Residue Changes in a Minibinder Against a PemK/MazF Family Toxin

The target was a bacterial type II toxin-antitoxin system toxin of the PemK/MazF family.

Target sequence: MTGSTALQQGDVVWAELPKRQPPGQEQHGRRPVVVVGLPQLHQQLPHRLVVVVPLTRTNLRGPLCPSLQAGAGGLPAESTALVHQVTAVDERRIVGSLGRLAGTEFEPIRQGLLKLFS

Starting minibinder sequence, the first template: SEEEIRDLADHSKSDFYVLLAFAEMSGPRGRGVVRRAFARLARRIRRDFADRGRAELGERLVRFYERPFEAVLAQ

Predicted structure:
């Protein structure tokens, strides 16, 4: 049930997130992330960037910080999705797969994205 | 610095990709929200580059992503 050559929304994967210049408090380094998607028009764009939401073990709460239970998407421990840090990374920075969220587990992330852009 | 300008450009491109993915997942009902989000993003990017004396880069980036953005919304 893997998306053959393409990542799918809800996939939980390891990604190497770049640092900002100047440095900030954004997540960086190898982190688990949730895939939001790859724009369908990526063929017409110069880069294949995958949109991801970083995960952290830090216990944060709020509509832009939904939690995921241990085991969700293959996660080894309870984690928090940092929706406000949604970003696009080169697909070559994806270095492994943990699993995929159920639709009900992804839904709070989708709602957070709607809130972020409203 | 050149590093900071490059980082700003890379982050701006990332923000456009994020919005494109969001536009695709939102469908027709989300077009208004998405259009307003694009306008806000474009204004911010233009301002950020203008504040650093590089308004031409900001304008070029925004114009480059306008066509892909409109293509997604036309679907």

No laboratory test stands behind this account: the structures, and every effect on binding, are a model's predictions.

1. The first candidate carried the change Y17S in helix 1 of the binder, and it was computed to be unfavorable. In the template, the Tyr17 ring packed against the target's Pro39, Leu45, His47 and Leu49, while its side chain hydrogen-bonded to the backbone of His47. Ser17 made only slight contact with Pro39, Leu49, Val51 and Ala88. The likely reason is that serine was too small to replace the ring's packing. Contacts from the binder's Glu4 and Asp7 near the start of the helix, including a salt bridge to the target's Arg20, also disappeared. The template was kept.

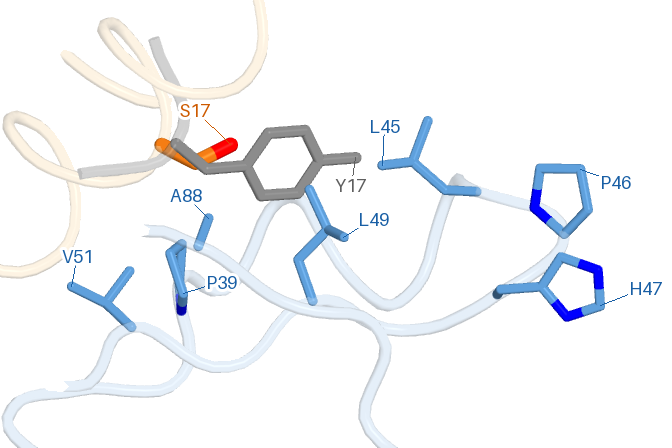
Close-up of Y17S, with the old side chain in gray, the new one in orange and target residues including Pro39, Leu45, His47 and Leu49 in blue. Only one of the repeated predictions is pictured each time, with dashes for its possible hydrogen bonds; the text follows the consensus of the predictions, so the two can differ.

2. P68V, in helix 3 of the binder, gave a candidate inferior to the template by the score. Pro68 had rested on the target's loop residue Leu45; Val68 kept that contact and added Gln44. Nearby, the binder's Phe16 and Phe64 also gained contact with Leu45, yet the Asp7 salt bridge to Arg20 was lost. The local contacts therefore do not explain the result, although the lost charge pairing may have contributed. The starting design remained the template.

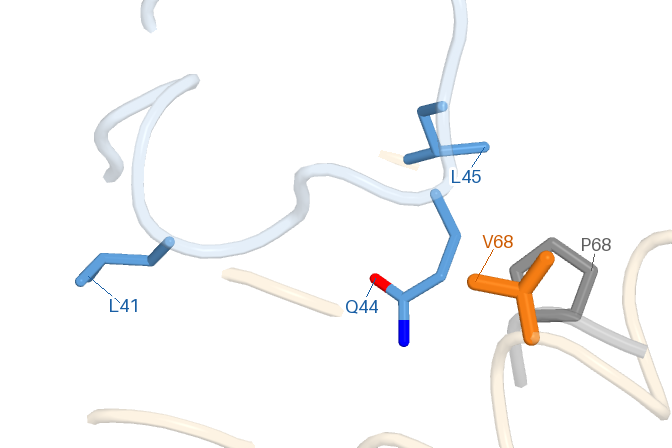
Close-up of P68V beside the target's Leu41, Gln44 and Leu45.

3. The next change returned to position 17 of the binder, this time as Y17F, and was computed to be strongly unfavorable. Phenylalanine differs from tyrosine only in lacking the hydroxyl group. Phe17 still packed on the target's Leu45 and Leu49 and reached His42 and Ala88, but contact with Pro39 and His47 was gone, as was the hydrogen bond to the His47 backbone. Loss of that polar interaction is a plausible cause, since it was common to Y17S and Y17F. Why phenylalanine fared worse than serine is not apparent from the contacts. The template did not change.

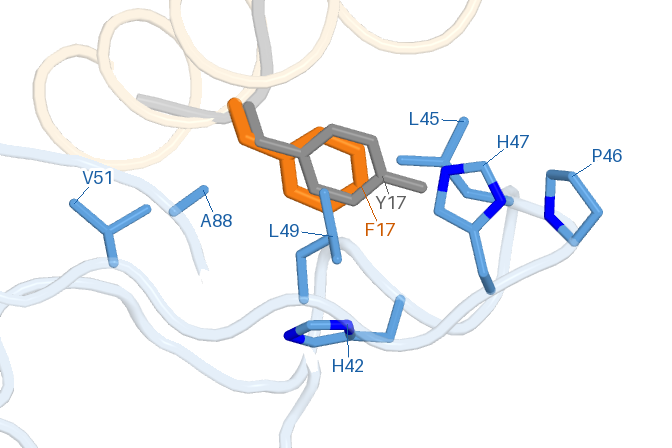
Close-up of Y17F, with the target's His42, Leu45, His47, Leu49 and Ala88 among the residues drawn.

4. With E3D, near the beginning of helix 1, the candidate was computed to be neither favorable nor unfavorable, scoring about level with the template. Glu3 had touched the target's Gln21 only lightly, and Asp3 did the same. Both side chains are negatively charged and differ by a single carbon in length, so a small effect at this peripheral contact is unsurprising. The change was not carried forward.

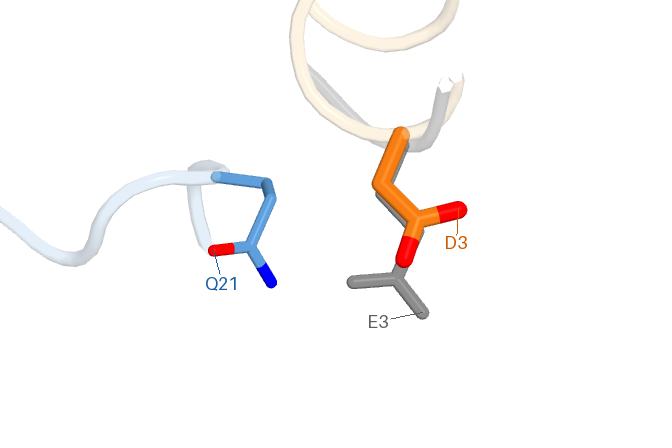
Close-up of E3D beside the target's Gln21.

5. F64V shortened a side chain in helix 3 of the binder, and the candidate was inferior by the score. Phe64 had packed on the target's Pro46, a loop residue, and Val64 retained that contact. Valine offers less nonpolar surface than an aromatic ring, which may account for part of the loss. Changes farther away complicate the reading: Asp7 lost its salt bridge with Arg20, and the binder's Ala21 no longer packed on Pro39. The template stood.

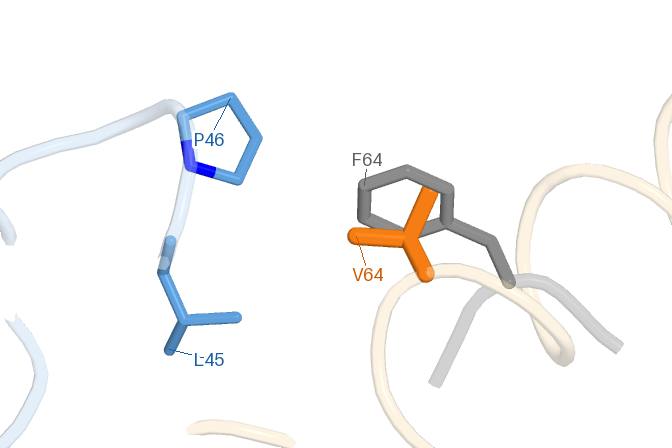
Close-up of F64V beside the target's Leu45 and Pro46.

6. In helix 2, V33Y replaced a small nonpolar side chain with a large aromatic one; it was computed to be strongly unfavorable. Val33 had only grazed the target's Phe117 and Ser118. Tyr33 packed on both and hydrogen-bonded to the backbone of Leu114, Phe117 and Ser118. Despite these gains, helix 1 lost ground: Tyr17 and Leu20 came away from Pro39, and Phe22 from Leu113. It may be that tyrosine's bulk was accommodated at the expense of packing elsewhere. The template was again retained.

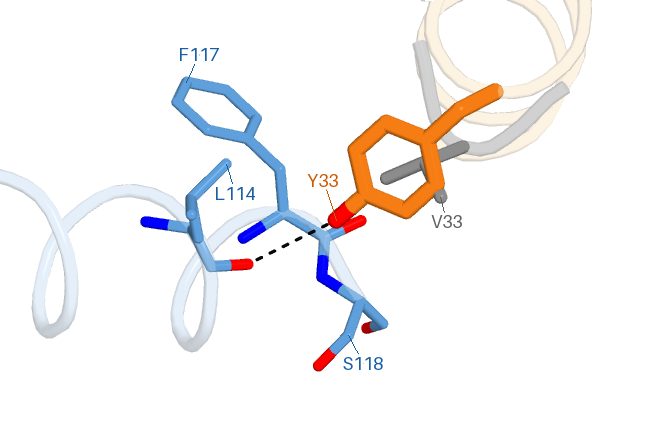
Close-up of V33Y beside the target's Leu114, Phe117 and Ser118.

7. V18Y, in helix 1, was far inferior to the template by the score. Val18 had packed among the target's Val51, Val86, Thr87 and Phe117, a largely nonpolar site. For the tyrosine variant the model could not settle on a trustworthy placement, so its contacts cannot be interpreted. Tyrosine is much larger than valine, and crowding is a reasonable inference, though not one that the prediction demonstrates. The starting design continued as the template.

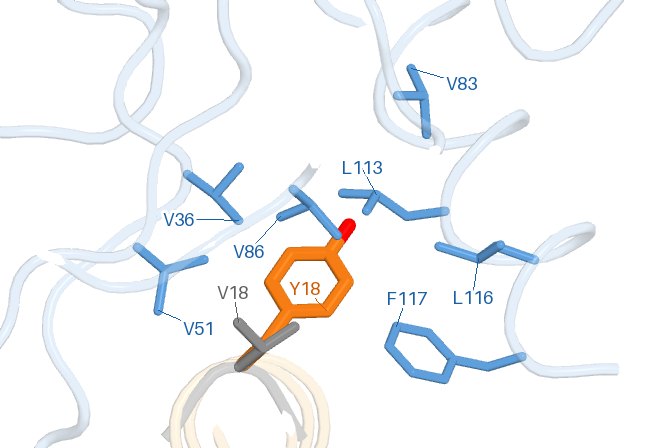
Close-up of V18Y laid onto the earlier design's pose, with the target's Val51, Val86 and Phe117 among the residues drawn.

8. M25I, toward the end of helix 1, was computed to be favorable, and this candidate became the new template. Met25 had packed on the target's Arg110, and Ile25 did likewise. The binder's Val33 gained packing on Leu114 and Phe117, and Pro68 on Gln43, whereas Glu4 and Asp7 lost their contacts, including the salt bridge with Arg20. Isoleucine preserved the nonpolar character of the position, but the mixed gains and losses do not establish why it scored better.

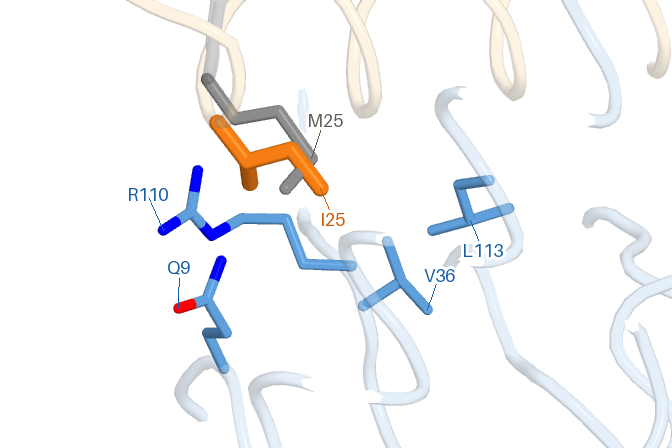
Close-up of M25I, with the target's Gln9, Val36, Arg110 and Leu113 drawn.

9. Made on the Ile25 template, L19V removed one carbon from a side chain in helix 1. By the score it was far inferior. Leu19 had packed on the target's Phe117, while Val19 scarcely reached it. The shorter side chain probably covered the aromatic ring less well. Val18 also lost contact with Val51, and Val33 with Leu114. The Ile25 design remained the template.

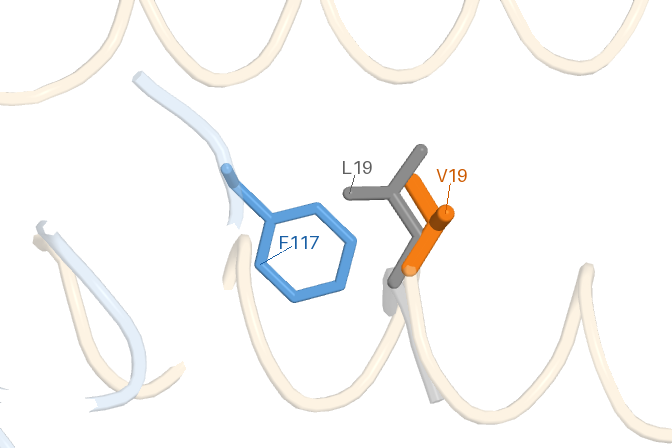
Close-up of L19V beside the target's Phe117.

10. Y17F was then made on the Ile25 template, where it was once more computed to be strongly unfavorable. Phe17 kept Pro39, Leu45 and Leu49 of the target and added His42, but lost its packing on His47 and the hydrogen bond to that residue's backbone. Glu24 of the binder gained a hydrogen bond to the backbone of Gln40, which evidently did not compensate. The repeated result strengthens the inference that the tyrosine hydroxyl mattered here. The template was unchanged.

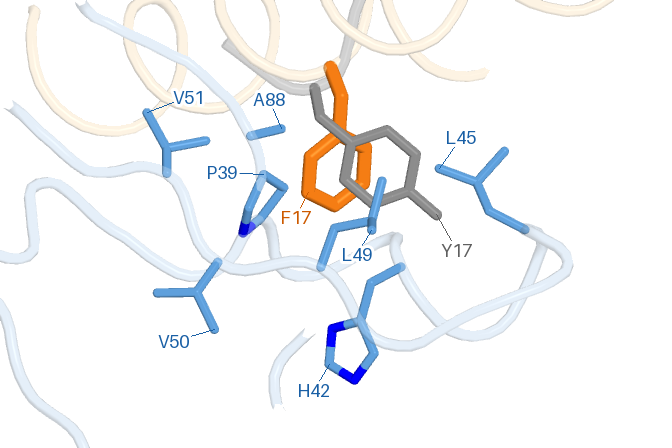
Close-up of Y17F on the Ile25 template, with the target's Pro39, His42, Leu45 and Leu49 among the residues drawn.

11. A21M enlarged a side chain on the target-facing side of helix 1, and the candidate was inferior to the template by the score. Ala21 had packed on the target's Gly37, Pro39 and Val51; Met21 held all three and added Val36. The Asp7 salt bridge to Arg20 also returned. Against this, Ile25 lost Arg110, Val33 lost Leu114, and Arg40 lost its hydrogen bond to the Phe117 backbone. The larger side chain may have been fitted only by disturbing these neighbors. The template was kept.

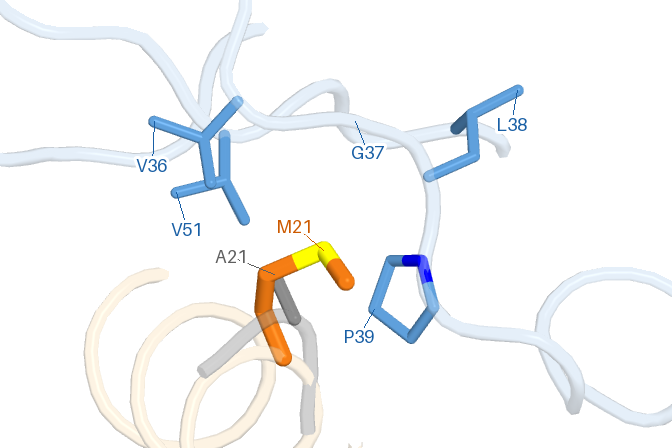
Close-up of A21M beside the target's Val36, Gly37, Leu38, Pro39 and Val51.

12. For D7H, near the start of helix 1, the computed effect was strongly unfavorable. In this template Asp7 had no steady contact with the target, and His7 gained packing on Gln21. The contacts therefore do not account for the size of the loss. Removing a negative charge from the neighborhood of the target's Arg20 could have contributed, but this remains tentative. The Ile25 design stayed in place.

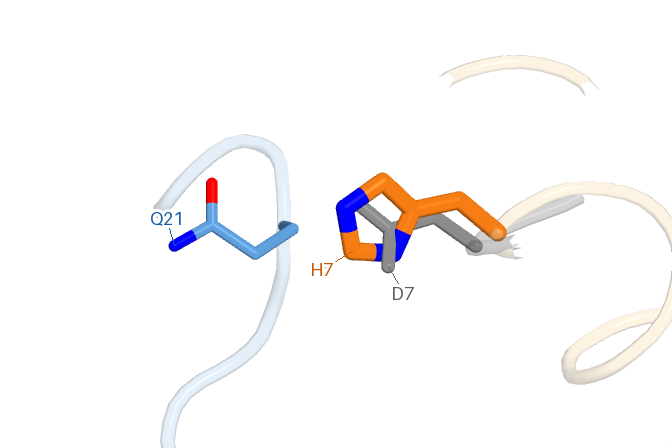
Close-up of D7H beside the target's Gln21.

13. L19A, a deeper truncation at position 19 of the binder, was far inferior by the score. Leu19's packing on the target's Phe117 vanished, and Ala19 had no steady contact of its own. Tyr17 and Leu20 lost Pro39, and Val18 lost Val51, despite new contacts from Leu20, Glu24 and Ile25. As with valine, too little nonpolar bulk against Phe117 is the likeliest explanation. The template persisted.

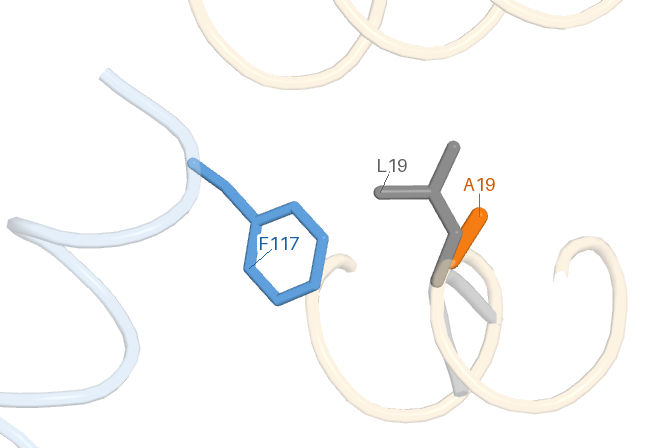
Close-up of L19A beside the target's Phe117.

14. F22V replaced an aromatic ring in helix 1 with a smaller branched side chain. It was superior by the score and was carried forward with Ile25 as the new template. Phe22 had packed on the target's Leu113, Leu114 and Phe117; Val22 kept the first and last. Val33 gained Ser118, while contacts from Ser14, Tyr17 and Val18 were lost. Valine evidently sufficed at this nonpolar site, but the contacts do not show why it was preferred.

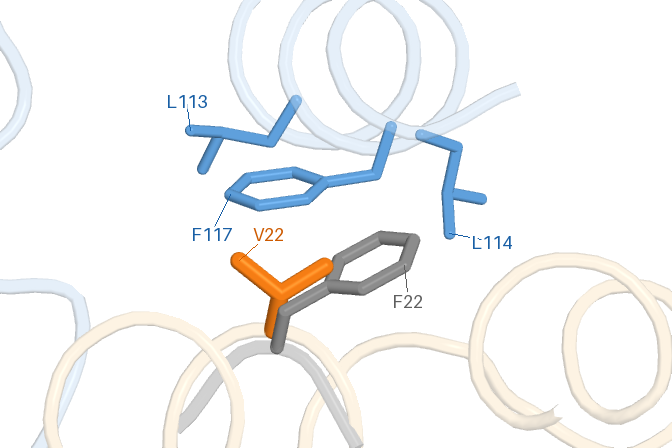
Close-up of F22V beside the target's Leu113, Leu114 and Phe117.

15. On the template carrying Ile25 and Val22, V18A was computed to be strongly unfavorable. Val18 had packed on the target's Val86, Thr87 and Phe117, of which Ala18 retained only Val86. Ser14 gained hydrogen bonds to Thr87 and to the backbone of Ala88, but Tyr17 lost its packing on His47. Alanine was probably too small to fill the site. The template was not replaced.

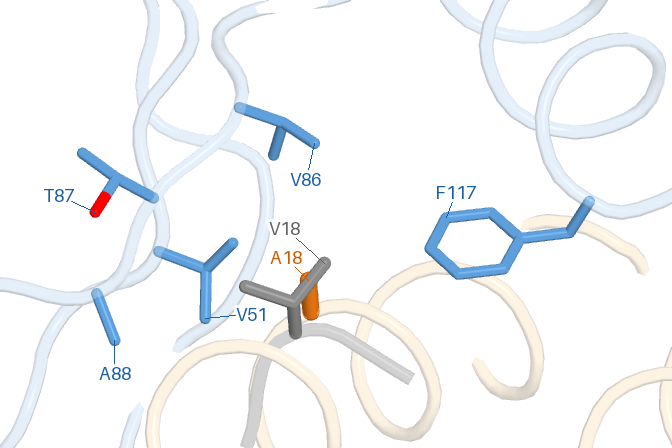
Close-up of V18A, with the target's Val51, Val86, Thr87, Ala88 and Phe117 drawn.

16. R40V, in helix 2, produced a candidate far inferior by the score. The Arg40 side chain had hydrogen-bonded to the backbone of Phe117 and Ser118 at the target's C-terminal end. Val40 made no steady contact there, and Val33 also lost Ser118. Valine's side chain cannot form hydrogen bonds, which offers a direct, though inferred, explanation. The template was retained.

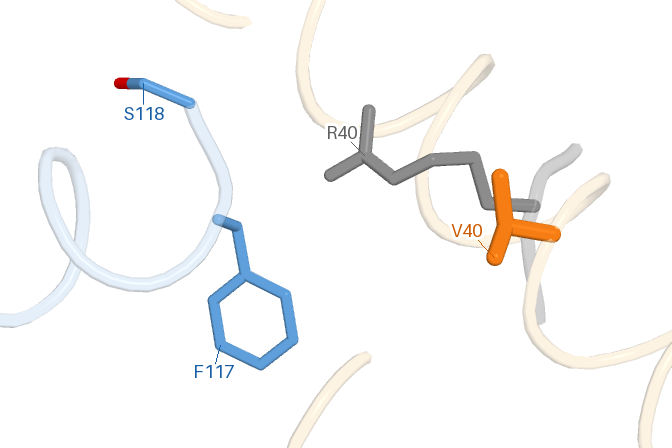
Close-up of R40V beside the target's Phe117 and Ser118.

17. R40W placed a large aromatic side chain at the same position and was likewise computed to be strongly unfavorable. Trp40 had no steady contact with the target, so both hydrogen bonds of Arg40 were lost. Tyr17 also lost His47, and Val33 lost Ser118. Bulk evidently did not substitute for arginine's polar, positively charged group. The template again remained.

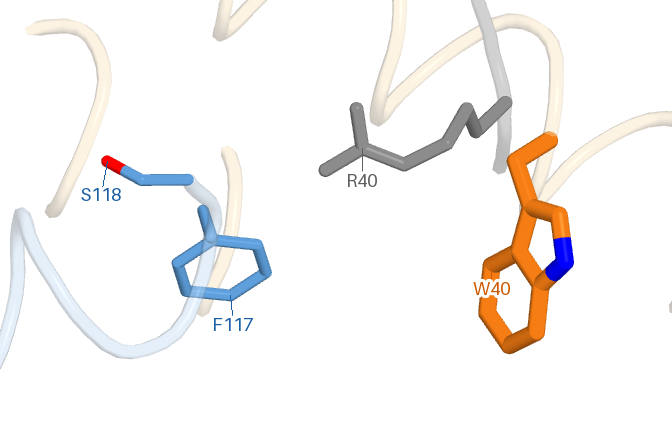
Close-up of R40W beside the target's Phe117 and Ser118.

The best design overall was therefore the template carrying M25I and F22V, computed to be far superior to the starting design.

Final sequence: SEEEIRDLADHSKSDFYVLLAVAEISGPRGRGVVRRAFARLARRIRRDFADRGRAELGERLVRFYERPFEAVLAQ

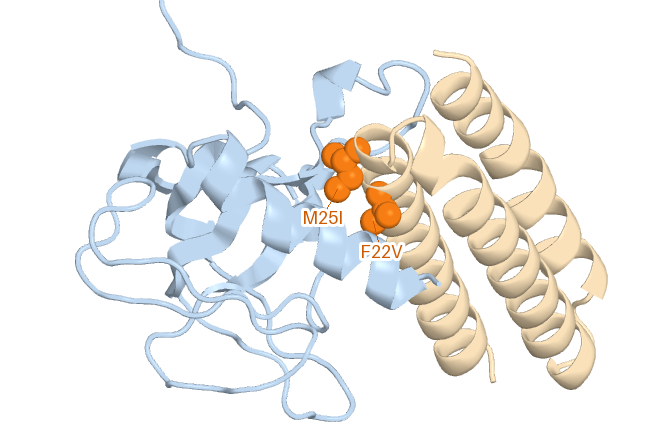
The whole final complex, with the target in pale blue, the binder in pale orange and the side chains that differ from the start as orange spheres.

Taken together, the predictions favored a binder whose first helix supplied most of the contact. Position 17 called for tyrosine, combining an aromatic ring with a hydroxyl group near the target's Leu45, His47 and Leu49; serine and phenylalanine were both unfavorable. Position 18 favored valine over the smaller alanine and the larger tyrosine, and position 19 needed leucine's full length against Phe117. Valine at 22 and isoleucine at 25 were preferred to the original phenylalanine and methionine, for reasons the contacts leave open.

At position 21, small alanine was favored over methionine. In helix 2, the predictions supported a compact valine at 33 and an arginine at 40 able to hydrogen-bond to the backbone of Phe117 and Ser118. In helix 3, phenylalanine at 64 and proline at 68 were preferred to valine, though distant changes blur both lessons. Aspartate was favored over histidine at 7, for uncertain reasons, while position 3 tolerated either acidic residue. Above all, the predictions advise against removing the hydrogen bonds of Tyr17 or Arg40, trimming Val18 or Leu19, or assuming that a larger side chain with more local contacts will improve binding.